Design review of a minibinder against a Paenibacillus carbohydrate-binding domain-containing protein

The target is a carbohydrate-binding domain-containing protein from Paenibacillus, and the sequence used here may cover just one domain of it.

Target sequence: MTSEANTEEVFSKVTDSPVPRYICRRVPDGEPNWKEAEAAVLADVVTGEAPRYRTQVQACWSERTLYLRFECEDERVVSPYTKRDDPLFEADVVECFIQPGEDGAAYYEFNISPHNIVFDSRIVCEPGKEKLFQPEWDARQLRTTVTYVAEPKRLLVYEAAIAFEDLERAPQPGDCWRINWFRIDEGEDGIRTFDAWSPTGAVNFHVPERFGRFIFEA

The binder is a minibinder of 63 residues, which starts from this sequence: MEIYELKNATITVEDDDDDDDDDDYDIITIKRKDGNEGNEAKFYYKKEDVPEELEEALKLFEE

This is the structural model for those sequences.
Amino acid sequence: MTSEANTEEVFSKVTDSPVPRYICRRVPDGEPNWKEAEAAVLADVVTGEAPRYRTQVQACWSERTLYLRFECEDERVVSPYTKRDDPLFEADVVECFIQPGEDGAAYYEFNISPHNIVFDSRIVCEPGKEKLFQPEWDARQLRTTVTYVAEPKRLLVYEAAIAFEDLERAPQPGDCWRINWFRIDEGEDGIRTFDAWSPTGAVNFHVPERFGRFIFEA
Amino acid sequence: MEIYELKNATITVEDDDDDDDDDDYDIITIKRKDGNEGNEAKFYYKKEDVPEELEEALKLFEE
């Protein structure tokens, strides 16, 4: 029951908006080109409003590889984790969720911490069934780097190269996949923020219905 | 170049010798010793900040 509709200021749910679209340009293998890649700016995962710190994501692709770059404004790195499979989501982290194709029964999650600690997982999401989380799944050819630069602006730059072979499917030019990007940041005041390319309306990233449309350009 | 060999990581500190750039930056590189060797994080700090940042990195990866 929604009795709030009788006020002059009716809040629109962010999930009433269509999901965003990203055109991913093709590059030669091993030659990501960030200067020509579209920049997708993240927003608060719940409200869709501009977050405290700017994060942008760029992507390009080659025959074998999806390349991603997260550029994150940061105040201070908060990342106490040092081992693969640590609970990265409890501190500073960037995340990429990939559902190959538009009819996929599974999607993949990749988390990267400021110290370049990686968590990856496969999630089976068949219609009408509960999600099956397979955190023991590992990408065999994932390569990641993290660079922190204190000046002129404090930035954390995450780069990832994800082999399509690990995603069990390679795109063709013009294909549309479903992808989302997230950032979790804890400020010096201890307040945690949760940002998304395609806001989900809640602090919950496992919402494939809200994944954005990611188009592989020729 | 300074090298600190820990159980789960190797931490190095070296000058950022970038051609004609004489700014006082050092690079702290953290290389993990998990099964995915070669993945690293590089932190570019002003030289005056390096002692504190290095001490914190050493404490974090000590165990």

The site on the target includes the strand from R143 to V149 and the loop residues at either end of it, the segment from P114 to V118, and the loop from V77 to R84. All structures and binding outcomes here are in silico predictions, and none has been measured.

In the starting design, the binder's fourth strand pairs with the target strand, with K42 and Y44 making backbone hydrogen bonds to target V146 and Y148. Binder A41, F43, L60 and F61 gather around target H115, and binder R32 reaches target N116 and I117. Each mutant is built on the best design so far, called the template, and compared with it. All mutations are in the binder, and any residue numbered above 63 belongs to the target.

For the binder carrying F43I, association with the target is predicted to be strongly disfavored relative to the template. F43, on the fourth strand, rests against target H115 and Y148, whereas the mutant has no reliable bound pose. Isoleucine is also hydrophobic, so the likely loss is the reach and flat face of a ring that fits against these aromatic side chains.

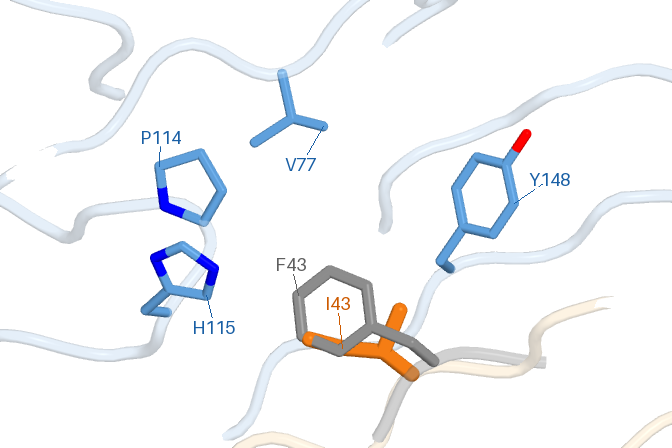
F43I near target V77, P114, H115 and Y148, with the old side chain in gray, the new one in orange and target residues in blue. Throughout, dashed lines are the polar contacts of just the one model drawn; the text goes by what most predictions agree on, which may be fewer bonds.

Together, R32H and Y44M make predicted binding no different. On the third strand, histidine keeps the arginine's contact with target I117 and hydrogen bonds to the backbone of H115 instead of N116. On the fourth, methionine lies against target V149 instead of T147, keeps the backbone pairing with Y148 and extends it to A150. Both replacements appear to find comparable contacts, though their separate effects are unknown. The template stays.

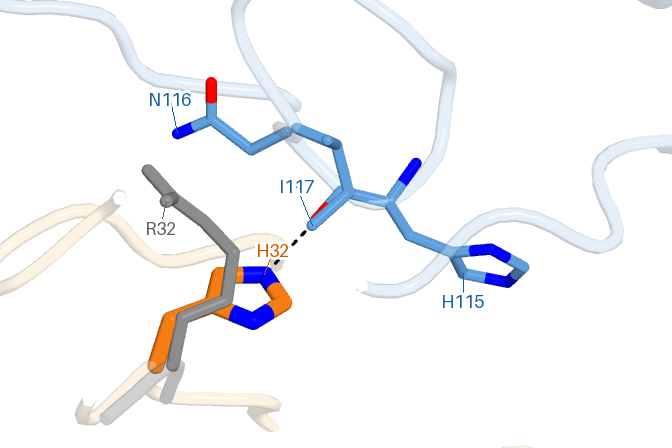
R32H beside target H115, N116 and I117.

With L60G, modelled binding comes out far weaker than for the template. L60 sits on the binder's helix and covers target P80, T82 and H115, and without it no dependable pose emerges. Glycine removes the whole nonpolar side chain and also tends to loosen helices, so the interface and the fold may both suffer.

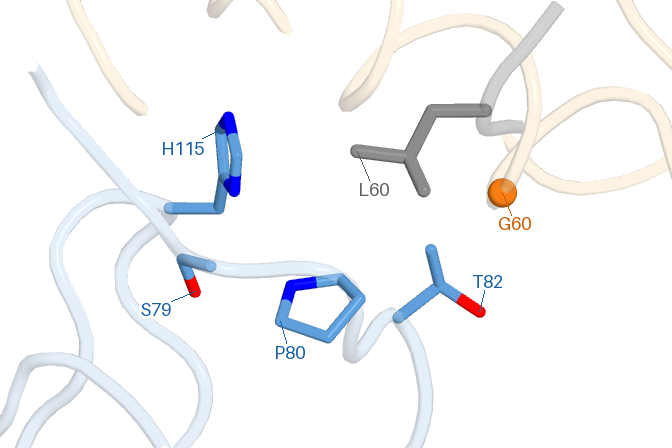
L60G, overlaid on the template's pose, with target S79, P80, T82 and H115.

The K42S mutant shows essentially unchanged predicted binding. Serine makes the same backbone hydrogen bonds to target V146 and Y148 as lysine does. This strand position seems to contribute through its main chain, with little need for a long, charged side chain. The template keeps K42.

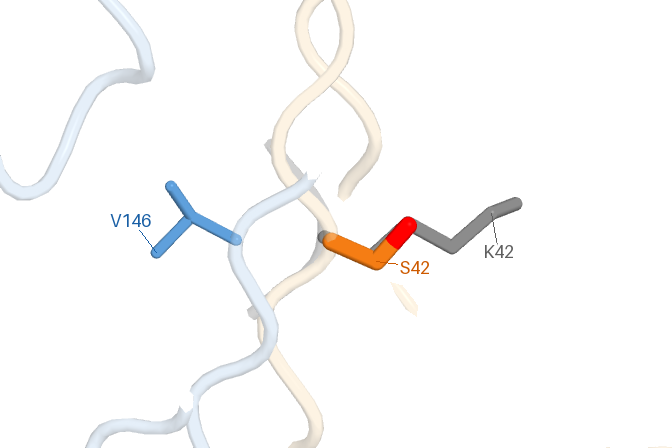
K42S next to target V146.

The mutant with N36R and K46R is predicted to engage the target more strongly than the template does. Loop residue N36 only grazes target R84, while the arginine forms a salt bridge with target D138 and a hydrogen bond to the backbone of A139, despite lying near the like charge of R84. At the end of the fourth strand, R46 keeps the lysine's packing against target E151 and adds a salt bridge to it.

Backbone pairing also spreads, joining binder G38 to target T144 and binder E40 to target V146, although binder R32 now lies near R84 too. The new charge pairs and longer pairing plausibly explain the gain, which cannot be assigned to either mutation alone. This mutant becomes the template.

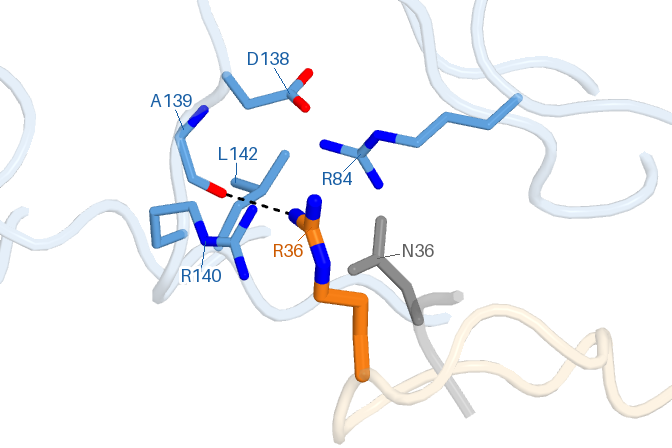
N36R among target R84, D138, A139, R140 and L142.

For the binder carrying D34S and F43I, the computed association is strongly disfavored relative to the new template. Loop residue D34 has a salt bridge to target R84, and F43 lies against H115 and Y148, but the mutant settles into no trustworthy pose. F43I has a similar effect by itself, so this says little about D34S.

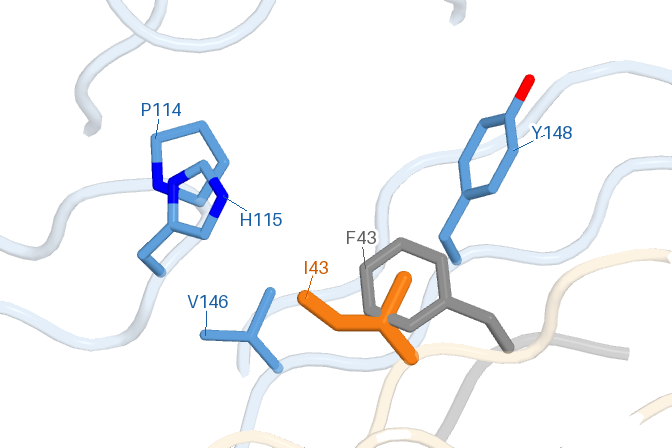
F43I with target P114, H115, V146 and Y148.

N39D makes predicted binding much stronger. The asparagine, in the loop leading into the fourth strand, pairs through its backbone with target T144. Aspartate still hydrogen bonds to the T144 backbone, and it also packs against target R143 and forms a salt bridge with it. A negative charge of nearly the same shape, placed beside an arginine, is the probable source of the gain.

The surroundings adjust as well. Binder N8, R32 and D34 gain packing against target K83, V118 and R84, respectively. Binder R36 loses its hydrogen bond to A139 but escapes the charge of R84, and G38 no longer pairs with T144. N39D joins N36R and K46R in the template.

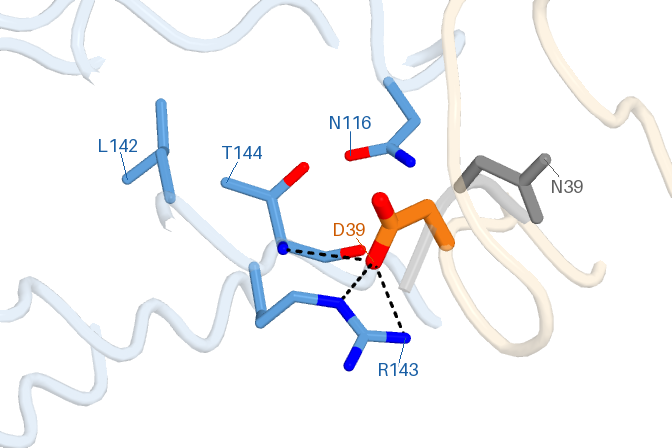
N39D beside target N116, L142, R143 and T144.

With Y25F and D39V, predicted binding comes out far weaker than for the template. On the third strand, phenylalanine packs against target E151, which the tyrosine only brushes. Valine at 39 gives up the packing and salt bridge with target R143 and the hydrogen bond to T144, leaving glancing contact with N116 and T144. The salt bridge from binder D34 to target R84 goes too, and R36 returns to the vicinity of R84. Given the N39D result, losing the aspartate is the likelier cause, though Y25F is not tested alone.

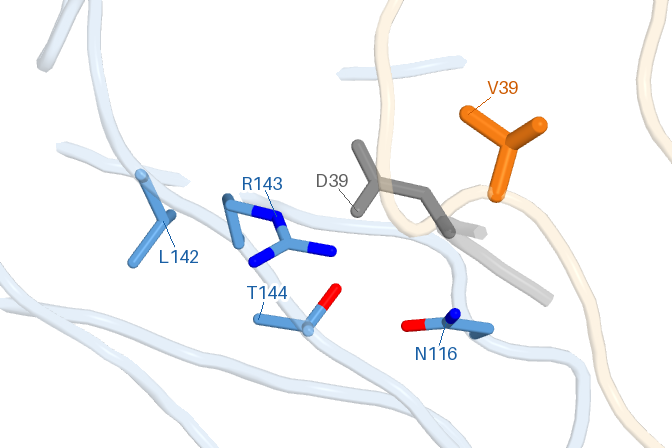
D39V with target N116, L142, R143 and T144.

The R32P mutant shows reduced predicted binding. In the template, R32 lies along target I117 and V118 and hydrogen bonds to T144 and the backbone of N116. Proline retains only the I117 contact, and the salt bridge from binder D34 to target R84 disappears. Removing a positive charge near R84 evidently does not compensate. Unlike the histidine tolerated earlier, proline cannot donate a hydrogen bond, and it may also distort the strand.

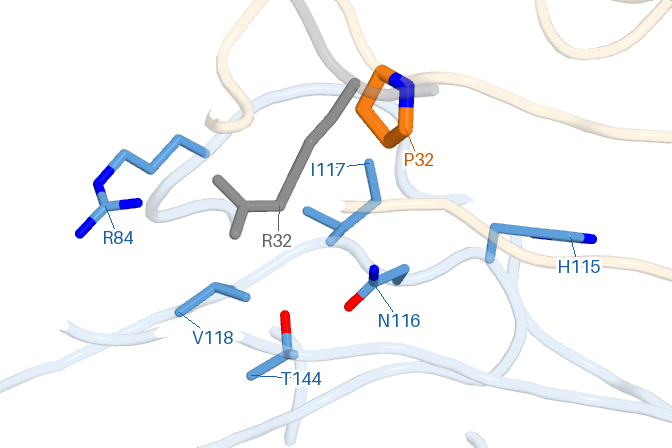
R32P among target R84, H115, N116, I117, V118 and T144.

The D24E mutant is predicted to engage the target about as strongly as the template does. Neither acid makes lasting contact with the target from this loop position, so the extra methylene has little to act on. The template keeps D24.

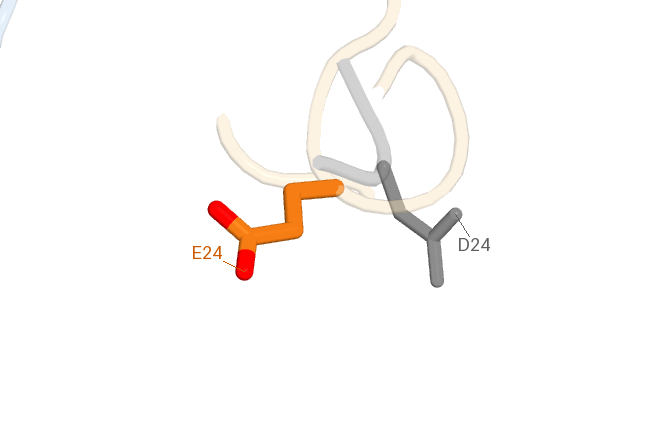
D24E, with no target residue near enough to be drawn.

For the binder carrying E40N, modelled association is on par with the template. Both residues pair with target V146 through the backbone of the fourth strand, which suggests that the charge here is dispensable. The mutation is not kept.

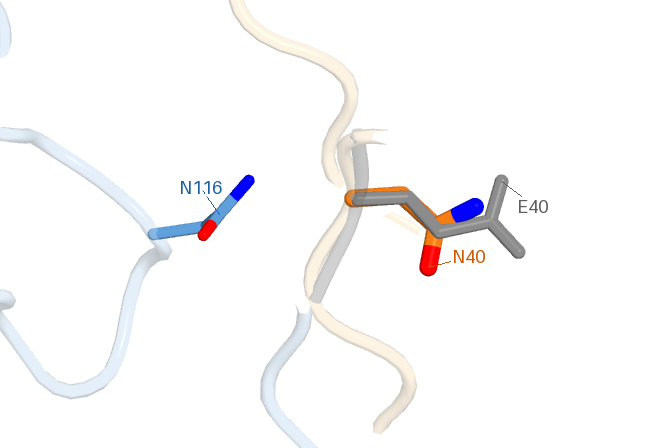
E40N near target N116.

E40D likewise makes predicted binding no different. The shorter acid preserves the pairing with target V146, and although neighboring binder D39 loses its hydrogen bond to target T144, there is no evident cost. That hints that D39 matters more for its interaction with R143. E40 stays.

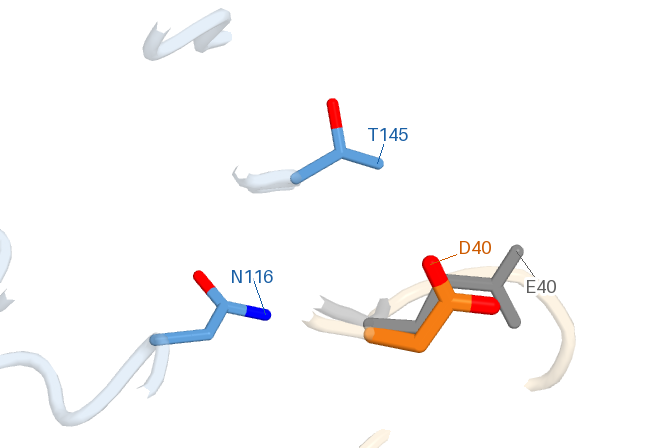
E40D near target N116 and T145.

With F61E, computed binding comes out far weaker than for the template. From the helix, F61 packs against target T82, H115 and I117, and the glutamate mutant yields no credible pose. The likely reason is that a carboxylate cannot fill the ring's space and is costly to bury against this surface.

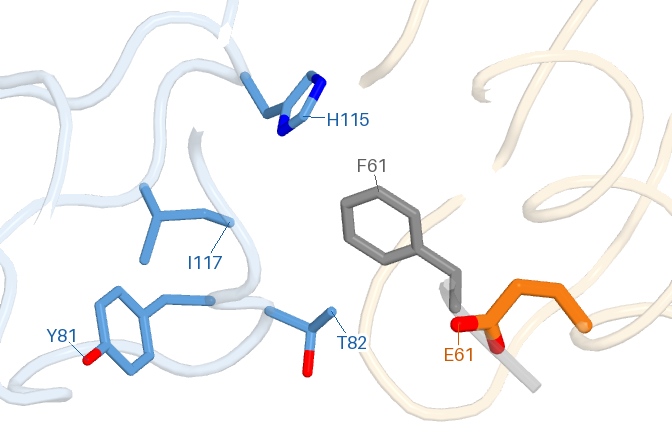
F61E, overlaid on the template's pose, with target Y81, T82, H115 and I117.

The mutant with E40N and Y44I shows about unchanged predicted binding. N40 again pairs with target V146. Isoleucine at 44 loses the tyrosine's packing on target T147 and V149 but keeps the backbone pairing with Y148. Taken with the earlier methionine, this suggests that the ring at 44 is optional, in contrast to the one at 43. Neither mutation is carried forward.

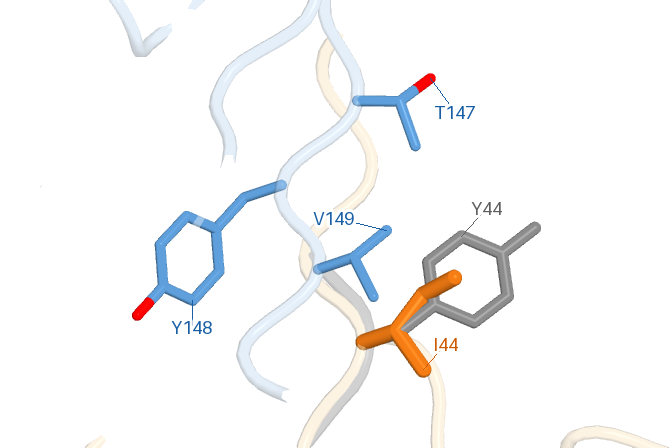
Y44I beside target T147, Y148 and V149.

The mutant with N8L and R32P is predicted to engage the target less strongly than the template does. Leucine in the loop at 8 touches target K83, as asparagine does. Proline again keeps only the I117 contact, and binder D34 loses its hold on target R84. The result resembles R32P alone, so N8L offers no apparent rescue.

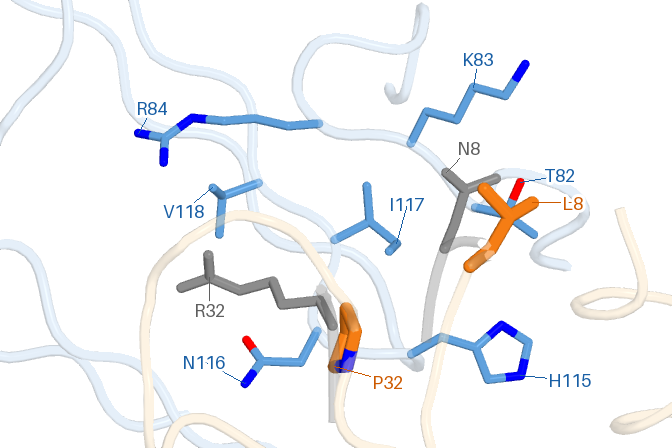
R32P and N8L with target T82, K83, R84, H115, N116, I117 and V118.

For the binder carrying A57L, the predicted association is favored over the template. Alanine at this helix position makes no consistent contact with the target, whereas leucine reaches H115. Binder F43 also gains contact with target L156. The larger side chain, which suits a helix well, probably fills out the nonpolar cluster around H115. This mutant becomes the template.

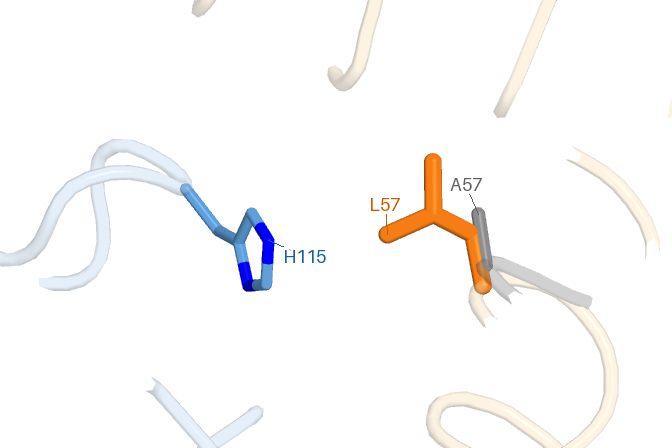
A57L next to target H115.

Y45R makes predicted binding no different. At this position on the fourth strand, tyrosine and arginine both lie against target Y148. Arginine's long chain and flat guanidinium group can presumably stand in for the ring. The template keeps Y45.

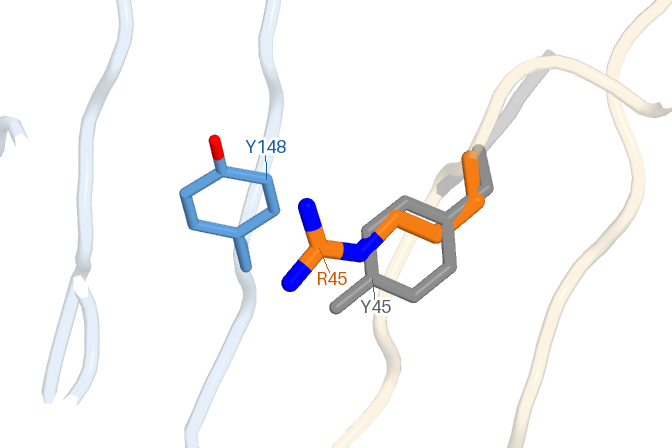
Y45R beside target Y148.

The best design overall carries N36R, N39D, K46R and A57L. It has a confidently modelled interface and is predicted to bind far better than the starting design.

Final sequence: MEIYELKNATITVEDDDDDDDDDDYDIITIKRKDGREGDEAKFYYRKEDVPEELEELLKLFEE

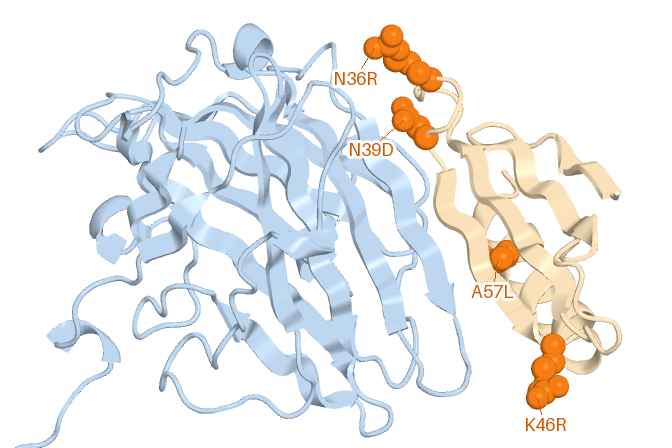
The final complex, with the target in pale blue, the binder in pale orange and the side chains that differ from the start as orange spheres.

For this target, the predictions favor a binder that pairs a strand with target V146 and Y148 and surrounds target H115 with large nonpolar side chains. That means phenylalanine at binder 43 and 61 and leucine at 57 and 60, which between them also cover target P80, T82 and I117. Binder positions 40, 42 and 44 pair through the backbone and tolerate the side chains tried, while 45 accepts tyrosine or arginine against Y148.

Around this core, the predictions favor aspartate at binder 39 facing target R143, and a hydrogen bond donor such as arginine at 32 that also packs on target I117. The arginines at 36 and 46 are supported only as a pair. R46 retains its salt bridge to target E151 in the final model, whereas R36 ends up against the like charge of R143, leaving its own value uncertain. The changes to avoid are isoleucine at 43, glycine at 60, glutamate at 61, proline at 32 and, most likely, loss of the negative charge at 39.